# Changes at a Nanobody Interface with UPF0102 Protein B5F81_07885

The binder covers a surface built from one helical stretch, a nearby strand and loop residues beside them. The helix offers small apolar side chains among charged and polar ones, while the strand offers backbone groups that can pair with a binder loop. The target is UPF0102 protein B5F81_07885 from Muribaculaceae, possibly one domain of it. The binder is a nanobody, a single antibody domain with three variable loops (CDR1 to CDR3).

The structures and the binding outcomes below were all calculated; none was measured. Residues are numbered sequentially along each chain shown.

Target sequence: MDGRRHSVGKAGEDAAAAYLESLGHEILARGWRNGHLEVDIISETGKYLHFVEVKTRFFPEVTPASAVNRAKMLNMCRAARAYLAMHPASKEVRFDVVAVSANDRGGAIIEYIEDAFLPFF

Starting nanobody: QVQLVESGGGLVQAGGSLRLSCAASGFTFSIKGSGWYRQAPGKEREFVAAIHRGGGKTYYADSVKGRFTISRDNAKNTVYLQMNSLKPEDTAVYYCAVFQSLSGGSNIVELYWGQGTQVTVSS

The two are predicted to dock like this:
């Protein structure tokens, strides 16, 4: 994915992390890398280990937050396996999306989609 | 428009206490959650505490558990952080954060930050 020009900036990732923390997530890692695999946020709740993609929406009313391509989904699965090989855990894995756009006041508009990679049916 | 005003910061000796307040006004829709964050010079902003709407669930960073208590007064639209047993390591600018639910039937929230209030703990 050629995502450098479309990747969320630090302020957007900070807003995503703040929202997850407000929901009771413990942030375990940000910008986690293993070789070419990357995960924007890894977090933990009581029952779940969350692998979170943070995406920027330039036009929130036009671009749905749930839009996720298959290649990204497969890379997130590979990243989760790599992470668990290094950090064994008994919690259920979830793949989530946080869509972020800046507001006019230094904050953000945030939509959180839990379990965004549910099977295509 | 939403406005957040933090107060209650200042200089205090180690072992002392402070109570921070964040008064929120201008909301059109319900507040889904609120929290406190802090940033020391040269460090990243870090999570301190959060409280969900209704005040039933609270969350704390490990570094402040047992010493800090977050609470809210819905009648005053104010979130508090009671800080006890303060340590020099607690020195930072403290920011409140508020998440307002947006109407329209979606689970979209808007994040607002306060301007920050300085807390300085001397030894």
């Amino acid at each position: 994915m050629d995502g450098r020009r479309h990747s969320v900036g630090k302020a957007g990732e900070d807003a995503a992390a703040a929202y997850l923390e407000s929901l009771g997530h413990e942030i375990l890692a940000r910008g986690w890398r293993n070789g070419h695999l990357e995960v924007d946020i890894i977090s933990e709740t009581g029952k779940y280990l969350h692998f979170v993609e943070v995406k920027t929406r330039f036009f929130p009313e036009v671009t749905p937050a749930s839009a996720v391509n298959r290649a990204k989904m497969l890379n997130m699965c590979r990243a989760a396996r790599a992470y668990l090989a290094m950090h064994p855990a008994s919690k259920e894995v979830r793949f989530d999306v946080v869509a972020v756009s800046a507001n006019d006041r230094g904050g953000a508009i945030i939509e959180y989609i839990e379990d965004a990679f549910l099977p295509f049916f | 428009q939403v406005q957040l005003v933090e107060s209650g910061g200042g200089l205090v000796q180690a072992g002392g206490s402070l109570r921070l307040s964040c008064a929120a006004s201008g909301f059109t829709f319900s507040i889904k959650g609120s929290g406190w964050y802090r940033q020391a010079p040269g460090k990243e902003r870090e999570f301190v505490a959060a409280i969900h709407r209704g005040g039933g669930k609270t969350y704390y960073a490990d570094s402040v558990k047992g010493r800090f208590t977050i609470s809210r007064d819905n009648a005053k639209n104010t979130v508090y952080l009671q800080m006890n047993s303060l340590k020099p390591e607690d020195t930072a600018v403290y920011y409140c954060a508020v998440f307002q639910s947006l109407s329209g039937g979606s689970n979209i929230v808007e994040l607002y930050w306060g301007q920050g209030t300085q807390v300085t703990v001397s030894s």

In the starting model, CDR3 carried much of the contact. The binder's Phe99 lay against the target's Ala18, Tyr19, Ser22 and Ile110. Val109 and Leu111 paired through their backbones with the target strand, and Glu110 formed a salt bridge with the target's Arg105. Outside CDR3, Tyr59 covered Leu23 and Gly24, and Glu44 formed a salt bridge with Lys10. Each trial below altered the parent, meaning the best design so far.

## 1. Phe99Tyr and Ser101Leu

Phe99 sat in the largely apolar patch described above, while Ser101 had no steady contact with the target. With both changes, predicted binding was much weaker, and the parent was kept. The model gave no reliable placement for either new residue. Tyrosine's added hydroxyl may have suited the apolar patch poorly, though Ser101Leu could also have contributed.

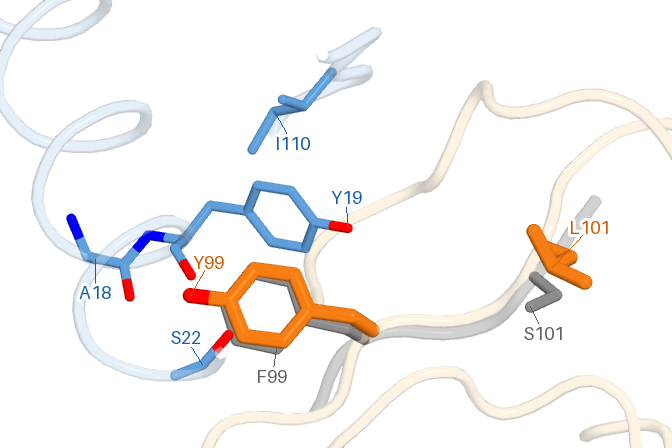
Close-up of Phe99Tyr and Ser101Leu, with the old side chains in gray, the new ones in orange and the target's Ala18, Tyr19, Ser22 and Ile110 in blue. In every panel, a dashed line is a polar contact in that particular model; the text follows the consensus of the predictions, so the two can differ.

## 2. Tyr59Trp, Phe99Tyr, Leu111Ile and Tyr112Asp

Tyr59 contacted the target's Leu23 and Gly24, and Phe99 its usual patch. Leu111 lay against Ala15, and its backbone bonded to Asn103 and Ala108. Tyr112 only grazed Arg105. The combination was predicted to bind worse, so the parent stayed. No new contacts could be read with confidence. One plausible cause is again the polar hydroxyl at position 99, but four changes came together.

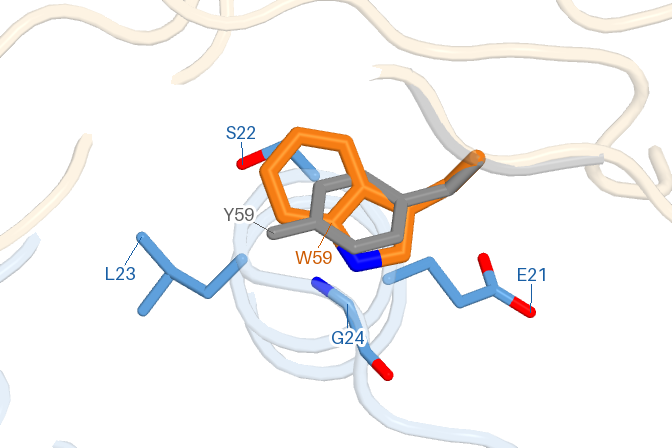
Close-up of Tyr59Trp laid onto the earlier design's pose, with the target's Glu21, Ser22, Leu23 and Gly24.

## 3. Tyr59Trp, Phe99Leu, Leu102Val and Leu111Ile

Three of these positions were contact residues already described; the fourth, Leu102, made only slight contact with the target's Ile109. The predicted effect was strongly negative, and the parent was unchanged. The new side chains had no dependable pose. Leucine is apolar but lacks the aromatic ring of Phe99, which may have left the patch less well covered.

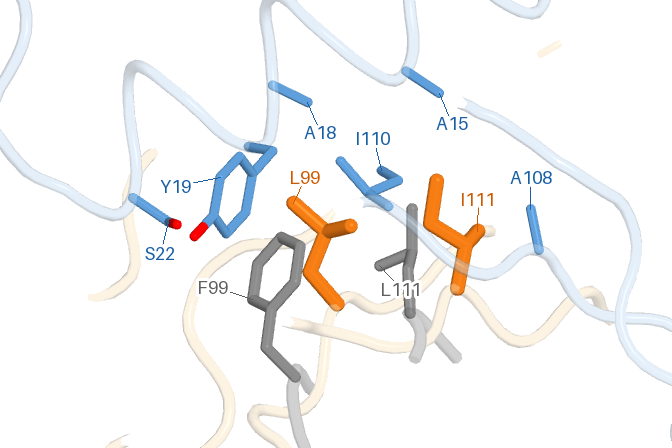
Close-up of Leu111Ile and Phe99Leu, with the target's Ala15, Ala18, Tyr19, Ser22, Ala108 and Ile110.

## 4. Tyr59Gly, Phe99Leu and Val109Ala

Here Tyr59 and Phe99 were both made smaller. So was Val109, whose side chain touched the target's Tyr19 while its backbone paired with Ile110. Predicted binding was greatly reduced, and the parent was retained. The replacements could not be placed with confidence. All three changes removed side-chain bulk from contact positions, a likely shared cause.

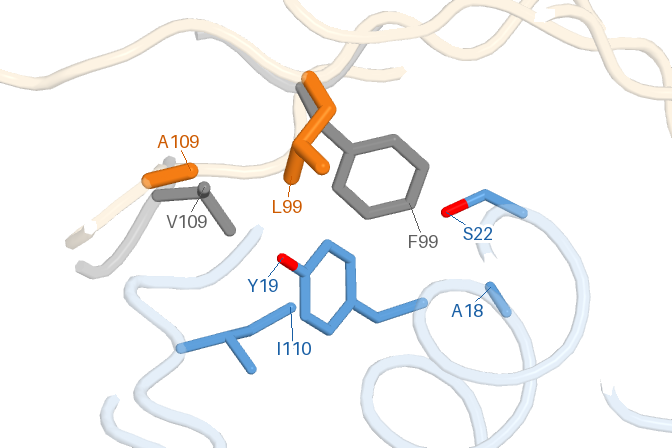
Close-up of Phe99Leu and Val109Ala laid onto the earlier design's pose, with the target's Ala18, Tyr19, Ser22 and Ile110.

## 5. Asn107Glu, Ile108Tyr, Leu111Ile and Tyr112Phe

Asn107 lightly touched the target's Ile110, Glu111 and Tyr112, and Ile108 lay against Glu111. Leu111 and Tyr112 had the contacts given in trial 2. Predicted binding was weaker with the four changes, and the parent remained in place. Their new contacts were unresolved. Glu107 brought a negative charge near the target's Glu111, so repulsion may have played a part.

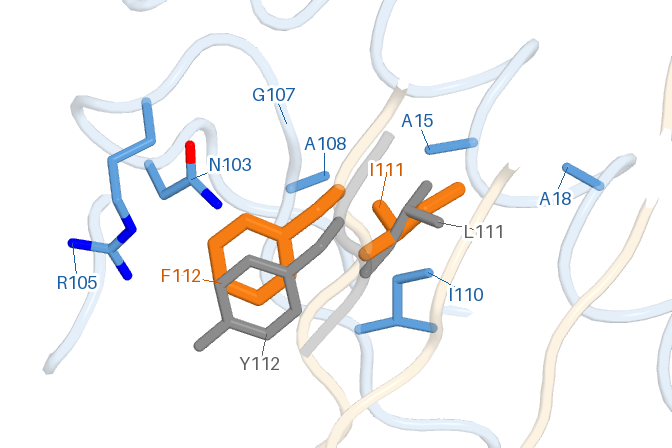
Close-up of Leu111Ile and Tyr112Phe, with the target's Ala15, Ala18, Asn103, Arg105, Gly107, Ala108 and Ile110.

## 6. Tyr59Ser and Phe99Lys

Both changes replaced an aromatic residue at the interface: Tyr59 over Leu23 and Gly24, and Phe99 over Ala18, Tyr19, Ser22 and Ile110. The pair was predicted to bind far worse, leaving the parent as before. Neither substitute had a trustworthy position. A charged lysine is probably a poor match for a mostly apolar patch, although the loss of Tyr59 cannot be separated from it.

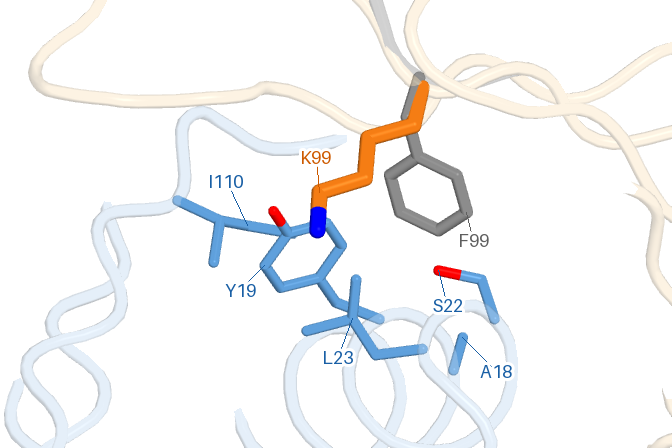
Close-up of Phe99Lys laid onto the earlier design's pose, with the target's Ala18, Tyr19, Ser22, Leu23 and Ile110.

## 7. Thr28Ile and Ile108Thr

Thr28, in CDR1, had no steady contact with the target. Ile108, in CDR3, rested its apolar side chain against the charged Glu111. Predicted binding was much stronger with both changes, and this design became the parent. Ile28 still touched nothing steadily, while Thr108 made light contact with the target's Arg57, Ile109, Ile110 and Glu111. Threonine's smaller, more polar side chain may suit these surroundings better, but such light contacts do not explain the size of the gain.

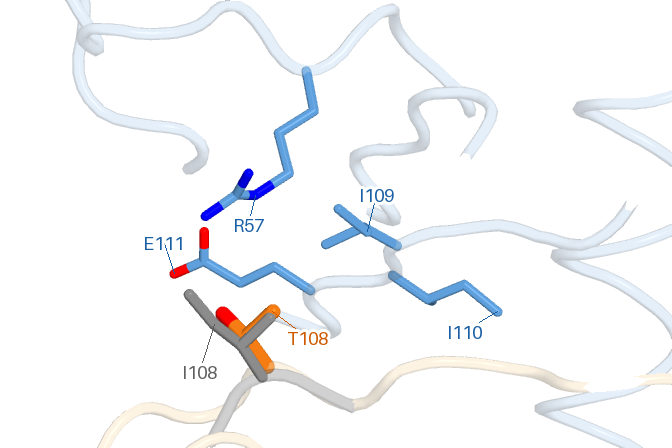
Close-up of Ile108Thr, with the target's Arg57, Ile109, Ile110 and Glu111.

## 8. Ala50Tyr, Phe99Tyr, Thr108Ser and Glu110Gly

In the new parent, Ala50 touched the target's Ser22 and Phe99 covered Ala18, Tyr19 and Ser22. Thr108 kept its light contacts, and Glu110 was hydrogen-bonded to Asn103 and lay against Ile109. The four changes had a strongly negative predicted effect, and the parent did not change. None of the new residues was placed reliably. Glycine has no side chain with which to replace the contacts of Glu110, one likely loss among several.

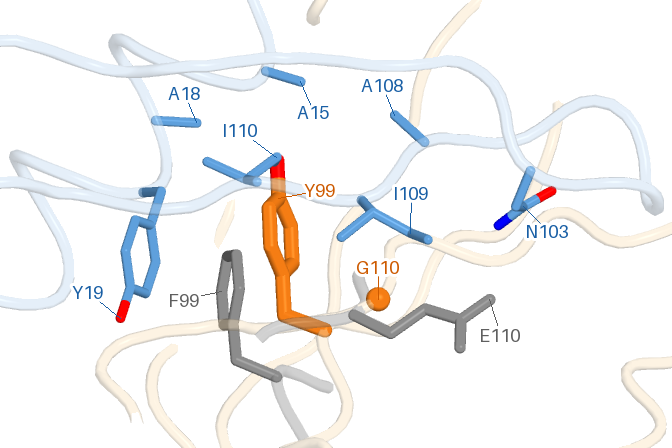
Close-up of Phe99Tyr and Glu110Gly, with the target's Ala15, Ala18, Tyr19, Asn103, Ala108, Ile109 and Ile110.

## 9. Tyr59Trp, Asn107Ser, Val109Ile and Glu110Asn

Tyr59 still covered Leu23 and Gly24, and Asn107 lightly touched the strand from Ile110 to Ile113. Val109 contacted Tyr19 and paired with Ile110, while Glu110 contacted Asn103 and Ile109. This set was predicted to bind much worse, so the parent was kept. The model left the new contacts uncertain. Asparagine is shorter than glutamate and uncharged, so it may not have made up for Glu110; the other changes remain possible causes.

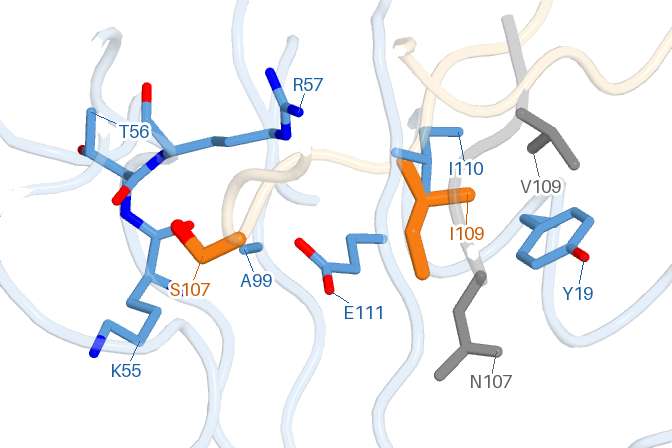
Close-up of Val109Ile and Asn107Ser laid onto the earlier design's pose, with the target's Tyr19, Lys55, Thr56, Arg57, Ala99, Ile110 and Glu111.

## 10. Ala50Glu and Tyr112Pro

Ala50 was a small residue against the target's Ser22. Tyr112 had no steady contact in this parent. Predicted binding was far weaker with the two changes, and the parent stayed. No firm pose emerged for either. Glutamate is both larger than alanine and charged, which may have disturbed the close fit at Ser22, though Tyr112Pro was not tested apart from it.

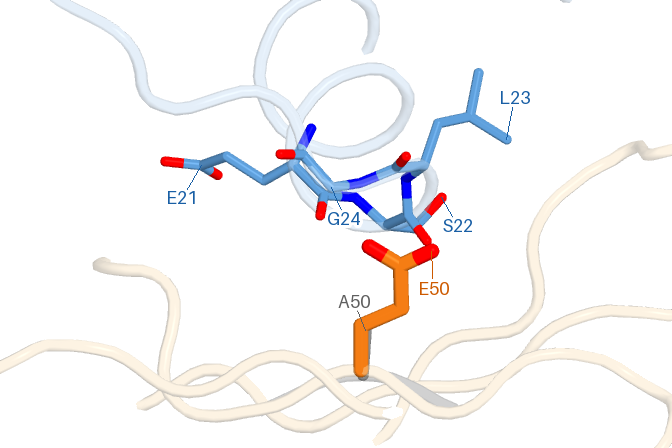
Close-up of Ala50Glu laid onto the earlier design's pose, with the target's Glu21, Ser22, Leu23 and Gly24.

## 11. Gly54Ser, Gly55Asp and Ser101Pro

Gly54 and Gly55 in CDR2, and Ser101 in CDR3, all lacked steady contact with the target. Together the changes improved predicted binding, and the resulting design became the parent. The new residues also made no steady contact, and Phe99 no longer touched Ala18. The contacts therefore do not explain the gain.

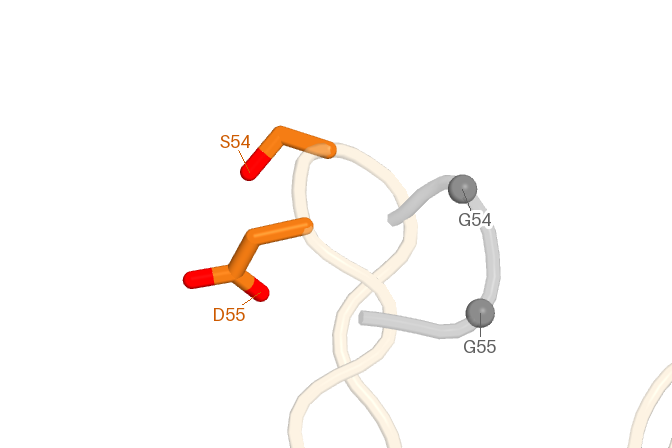
Close-up of Gly54Ser and Gly55Asp, with the old binder laid onto the new pose and no target residue close enough to be drawn.

## 12. Gly33Asn and Ser103Gly

Neither Gly33 in CDR1 nor Ser103 in CDR3 had a steady contact with the target. The predicted effect of changing both was strongly negative, and the parent was retained. With no dependable pose and no old contacts to lose, the result has no clear explanation at the interface.

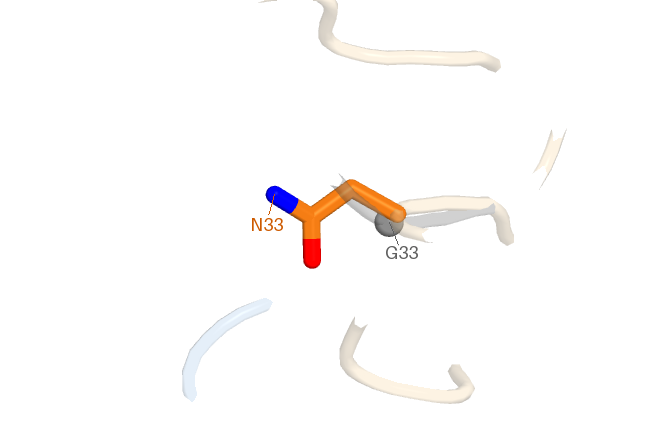
Close-up of Gly33Asn laid onto the earlier design's pose, with no target residue close enough to be drawn.

## 13. Ser30Arg, His52Glu and Thr108Val

Ser30 had no steady contact. His52 was hydrogen-bonded to the backbone of the target's Ser22 and lay against Leu23, while Thr108 made its light contacts around Glu111. Predicted binding was greatly reduced, and the parent was unchanged. The new side chains were not confidently placed. Glu52 put a negative charge where His52 had met apolar Leu23, a possible mismatch, but the three changes cannot be separated.

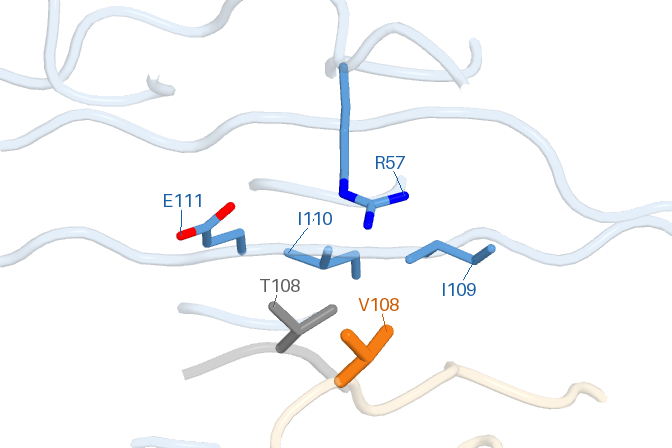
Close-up of Thr108Val laid onto the earlier design's pose, with the target's Arg57, Ile109, Ile110 and Glu111.

## 14. Ala50His, Leu102Met and Leu111Phe

Ala50 touched Ser22, and Leu102 slightly touched Ile109. Leu111 lay against Ala15 and Ile110, with backbone bonds to Asn103 and Ala108. The design was predicted to bind far worse, and the parent remained. This time the contacts were resolved: His50 met Ser22, Met102 met Ile109, and Phe111 reached Ala15, Ala18 and Ile110. Phe111 kept the backbone pairing with Ala108 but lost the bond to Asn103, and His52 and Tyr59 both lost contact with Leu23. Larger side chains may have strained a close fit, but the contacts alone do not account for so large a drop.

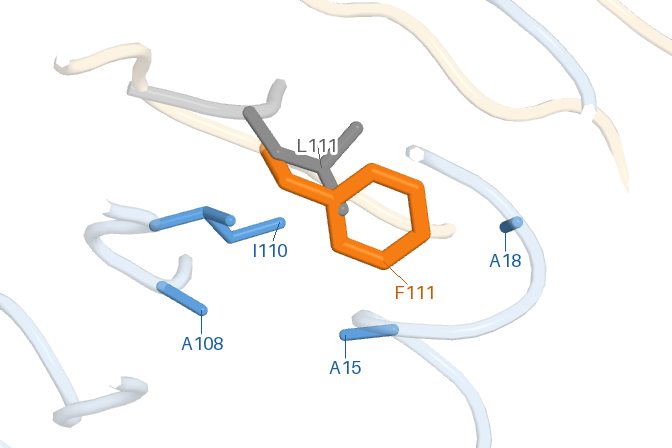
Close-up of Leu111Phe, with the target's Ala15, Ala18, Ala108 and Ile110.

## 15. Tyr59His, Leu102Arg and Leu111Asp

The changes fell on Tyr59 over Leu23 and Gly24, Leu102 near Ile109, and Leu111 against Ala15 and Ile110. Predicted binding was much weaker, so the parent carried on. The replacements lacked a reliable pose. A charged aspartate probably fits poorly between apolar Ala15 and Ile110, though it was only one of three changes.

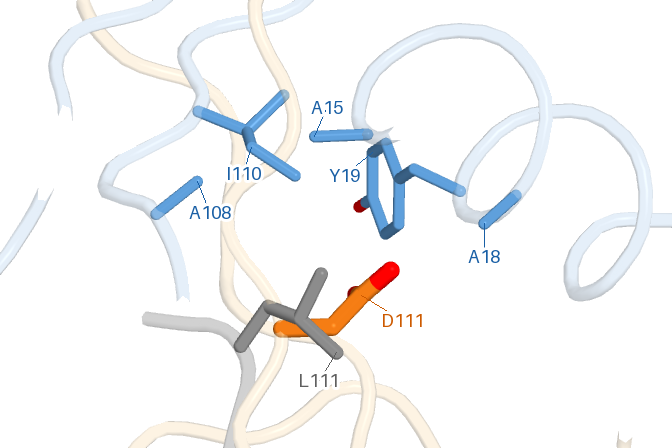
Close-up of Leu111Asp laid onto the earlier design's pose, with the target's Ala15, Ala18, Tyr19, Ala108 and Ile110.

## 16. Glu110Asn and Leu111Ser

These neighbours both served the interface: Glu110 through Asn103 and Ile109, and Leu111 through Ala15, Ile110 and its backbone bonds. Changing both was predicted to bind far worse, and the parent was kept. Their new contacts could not be determined. Serine is smaller and more polar than leucine, so apolar contact was probably lost, alongside any effect of Glu110Asn.

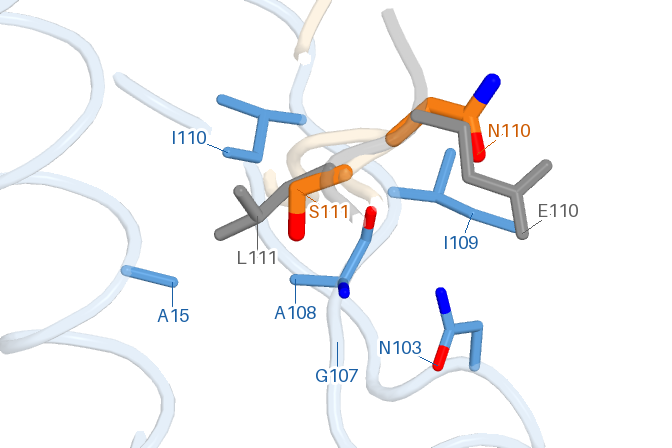
Close-up of Leu111Ser and Glu110Asn laid onto the earlier design's pose, with the target's Ala15, Asn103, Gly107, Ala108, Ile109 and Ile110.

## 17. Gly33Asn, Ser34Thr, Arg53Trp and Gly105Ser

None of these four residues, spread over all three loops, had a steady contact with the target. With them changed, predicted binding was stronger, and the design became the parent. Asn33 now formed a hydrogen bond with the target's Ser22; the other three new residues still made no steady contact. Elsewhere, Phe27 met Arg105, Phe99 regained Ala18, and Tyr112 bonded to Asn103. His52 lost Leu23, Glu110 lost Ile109, and Leu111 lost its backbone bond to Asn103. The polar match between Asn33 and Ser22 may have helped, but Gly33Asn had also appeared in the unfavorable trial 12, so its effect seems to depend on its companions.

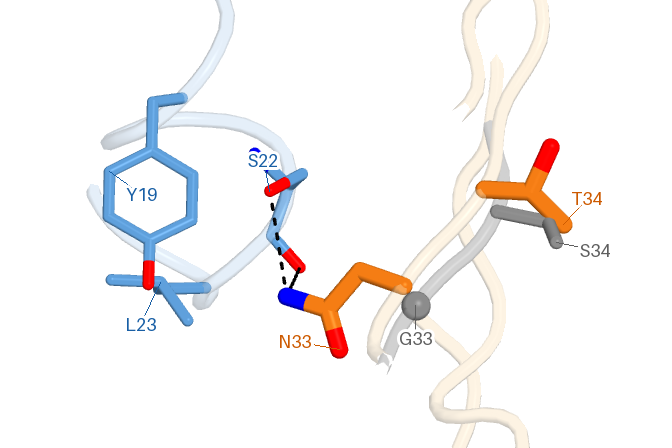
Close-up of Gly33Asn and Ser34Thr, with the target's Tyr19, Ser22 and Leu23.

## The best design and what this target wants

The design from trial 17 was the overall best, predicted to bind far better than the start. It carried nine changes: Thr28Ile, Gly33Asn, Ser34Thr, Arg53Trp, Gly54Ser, Gly55Asp, Ser101Pro, Gly105Ser and Ile108Thr.

Final nanobody: QVQLVESGGGLVQAGGSLRLSCAASGFIFSIKNTGWYRQAPGKEREFVAAIHWSDGKTYYADSVKGRFTISRDNAKNTVYLQMNSLKPEDTAVYYCAVFQPLSGSSNTVELYWGQGTQVTVSS

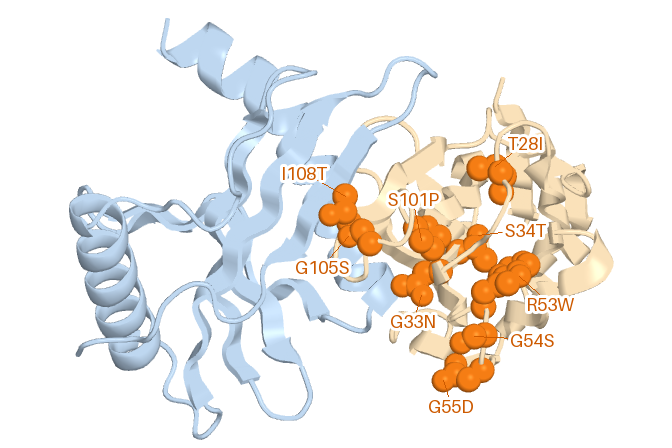
The whole final complex, with the target in pale blue, the binder in pale orange and the side chains that differ from the start as orange spheres.

Every trial combined changes, so these lessons concern positions and patterns, not proven single effects. The predictions favored keeping Phe99 as an aromatic, apolar residue over Ala18, Tyr19 and Ser22; designs with tyrosine, leucine or lysine there all fared worse. They likewise favored Leu111 against Ala15 and Ile110, since every set replacing it lost ground, even with apolar isoleucine or phenylalanine. Val109 beside Tyr19 and Tyr59 over Leu23 and Gly24 also appeared best left alone.

Near Ser22, the predictions favored a small residue at position 50, while Asn33 could add a polar contact in the right company. At position 108, near Glu111, threonine was part of a large gain, whereas sets with tyrosine, serine or valine did worse. Glu110 suited Asn103 and Arg105, bonding to both in the final model, and Tyr112 also bonded to both. In the framework, Glu44 paired with Lys10 throughout the starting and final models, and was never varied.

The patterns to avoid are charge in the apolar patches, added bulk at position 50 and the loss of Glu110. Changes away from direct contact deserve attention too: some accompanied predicted gains and others losses, for reasons the contacts do not show.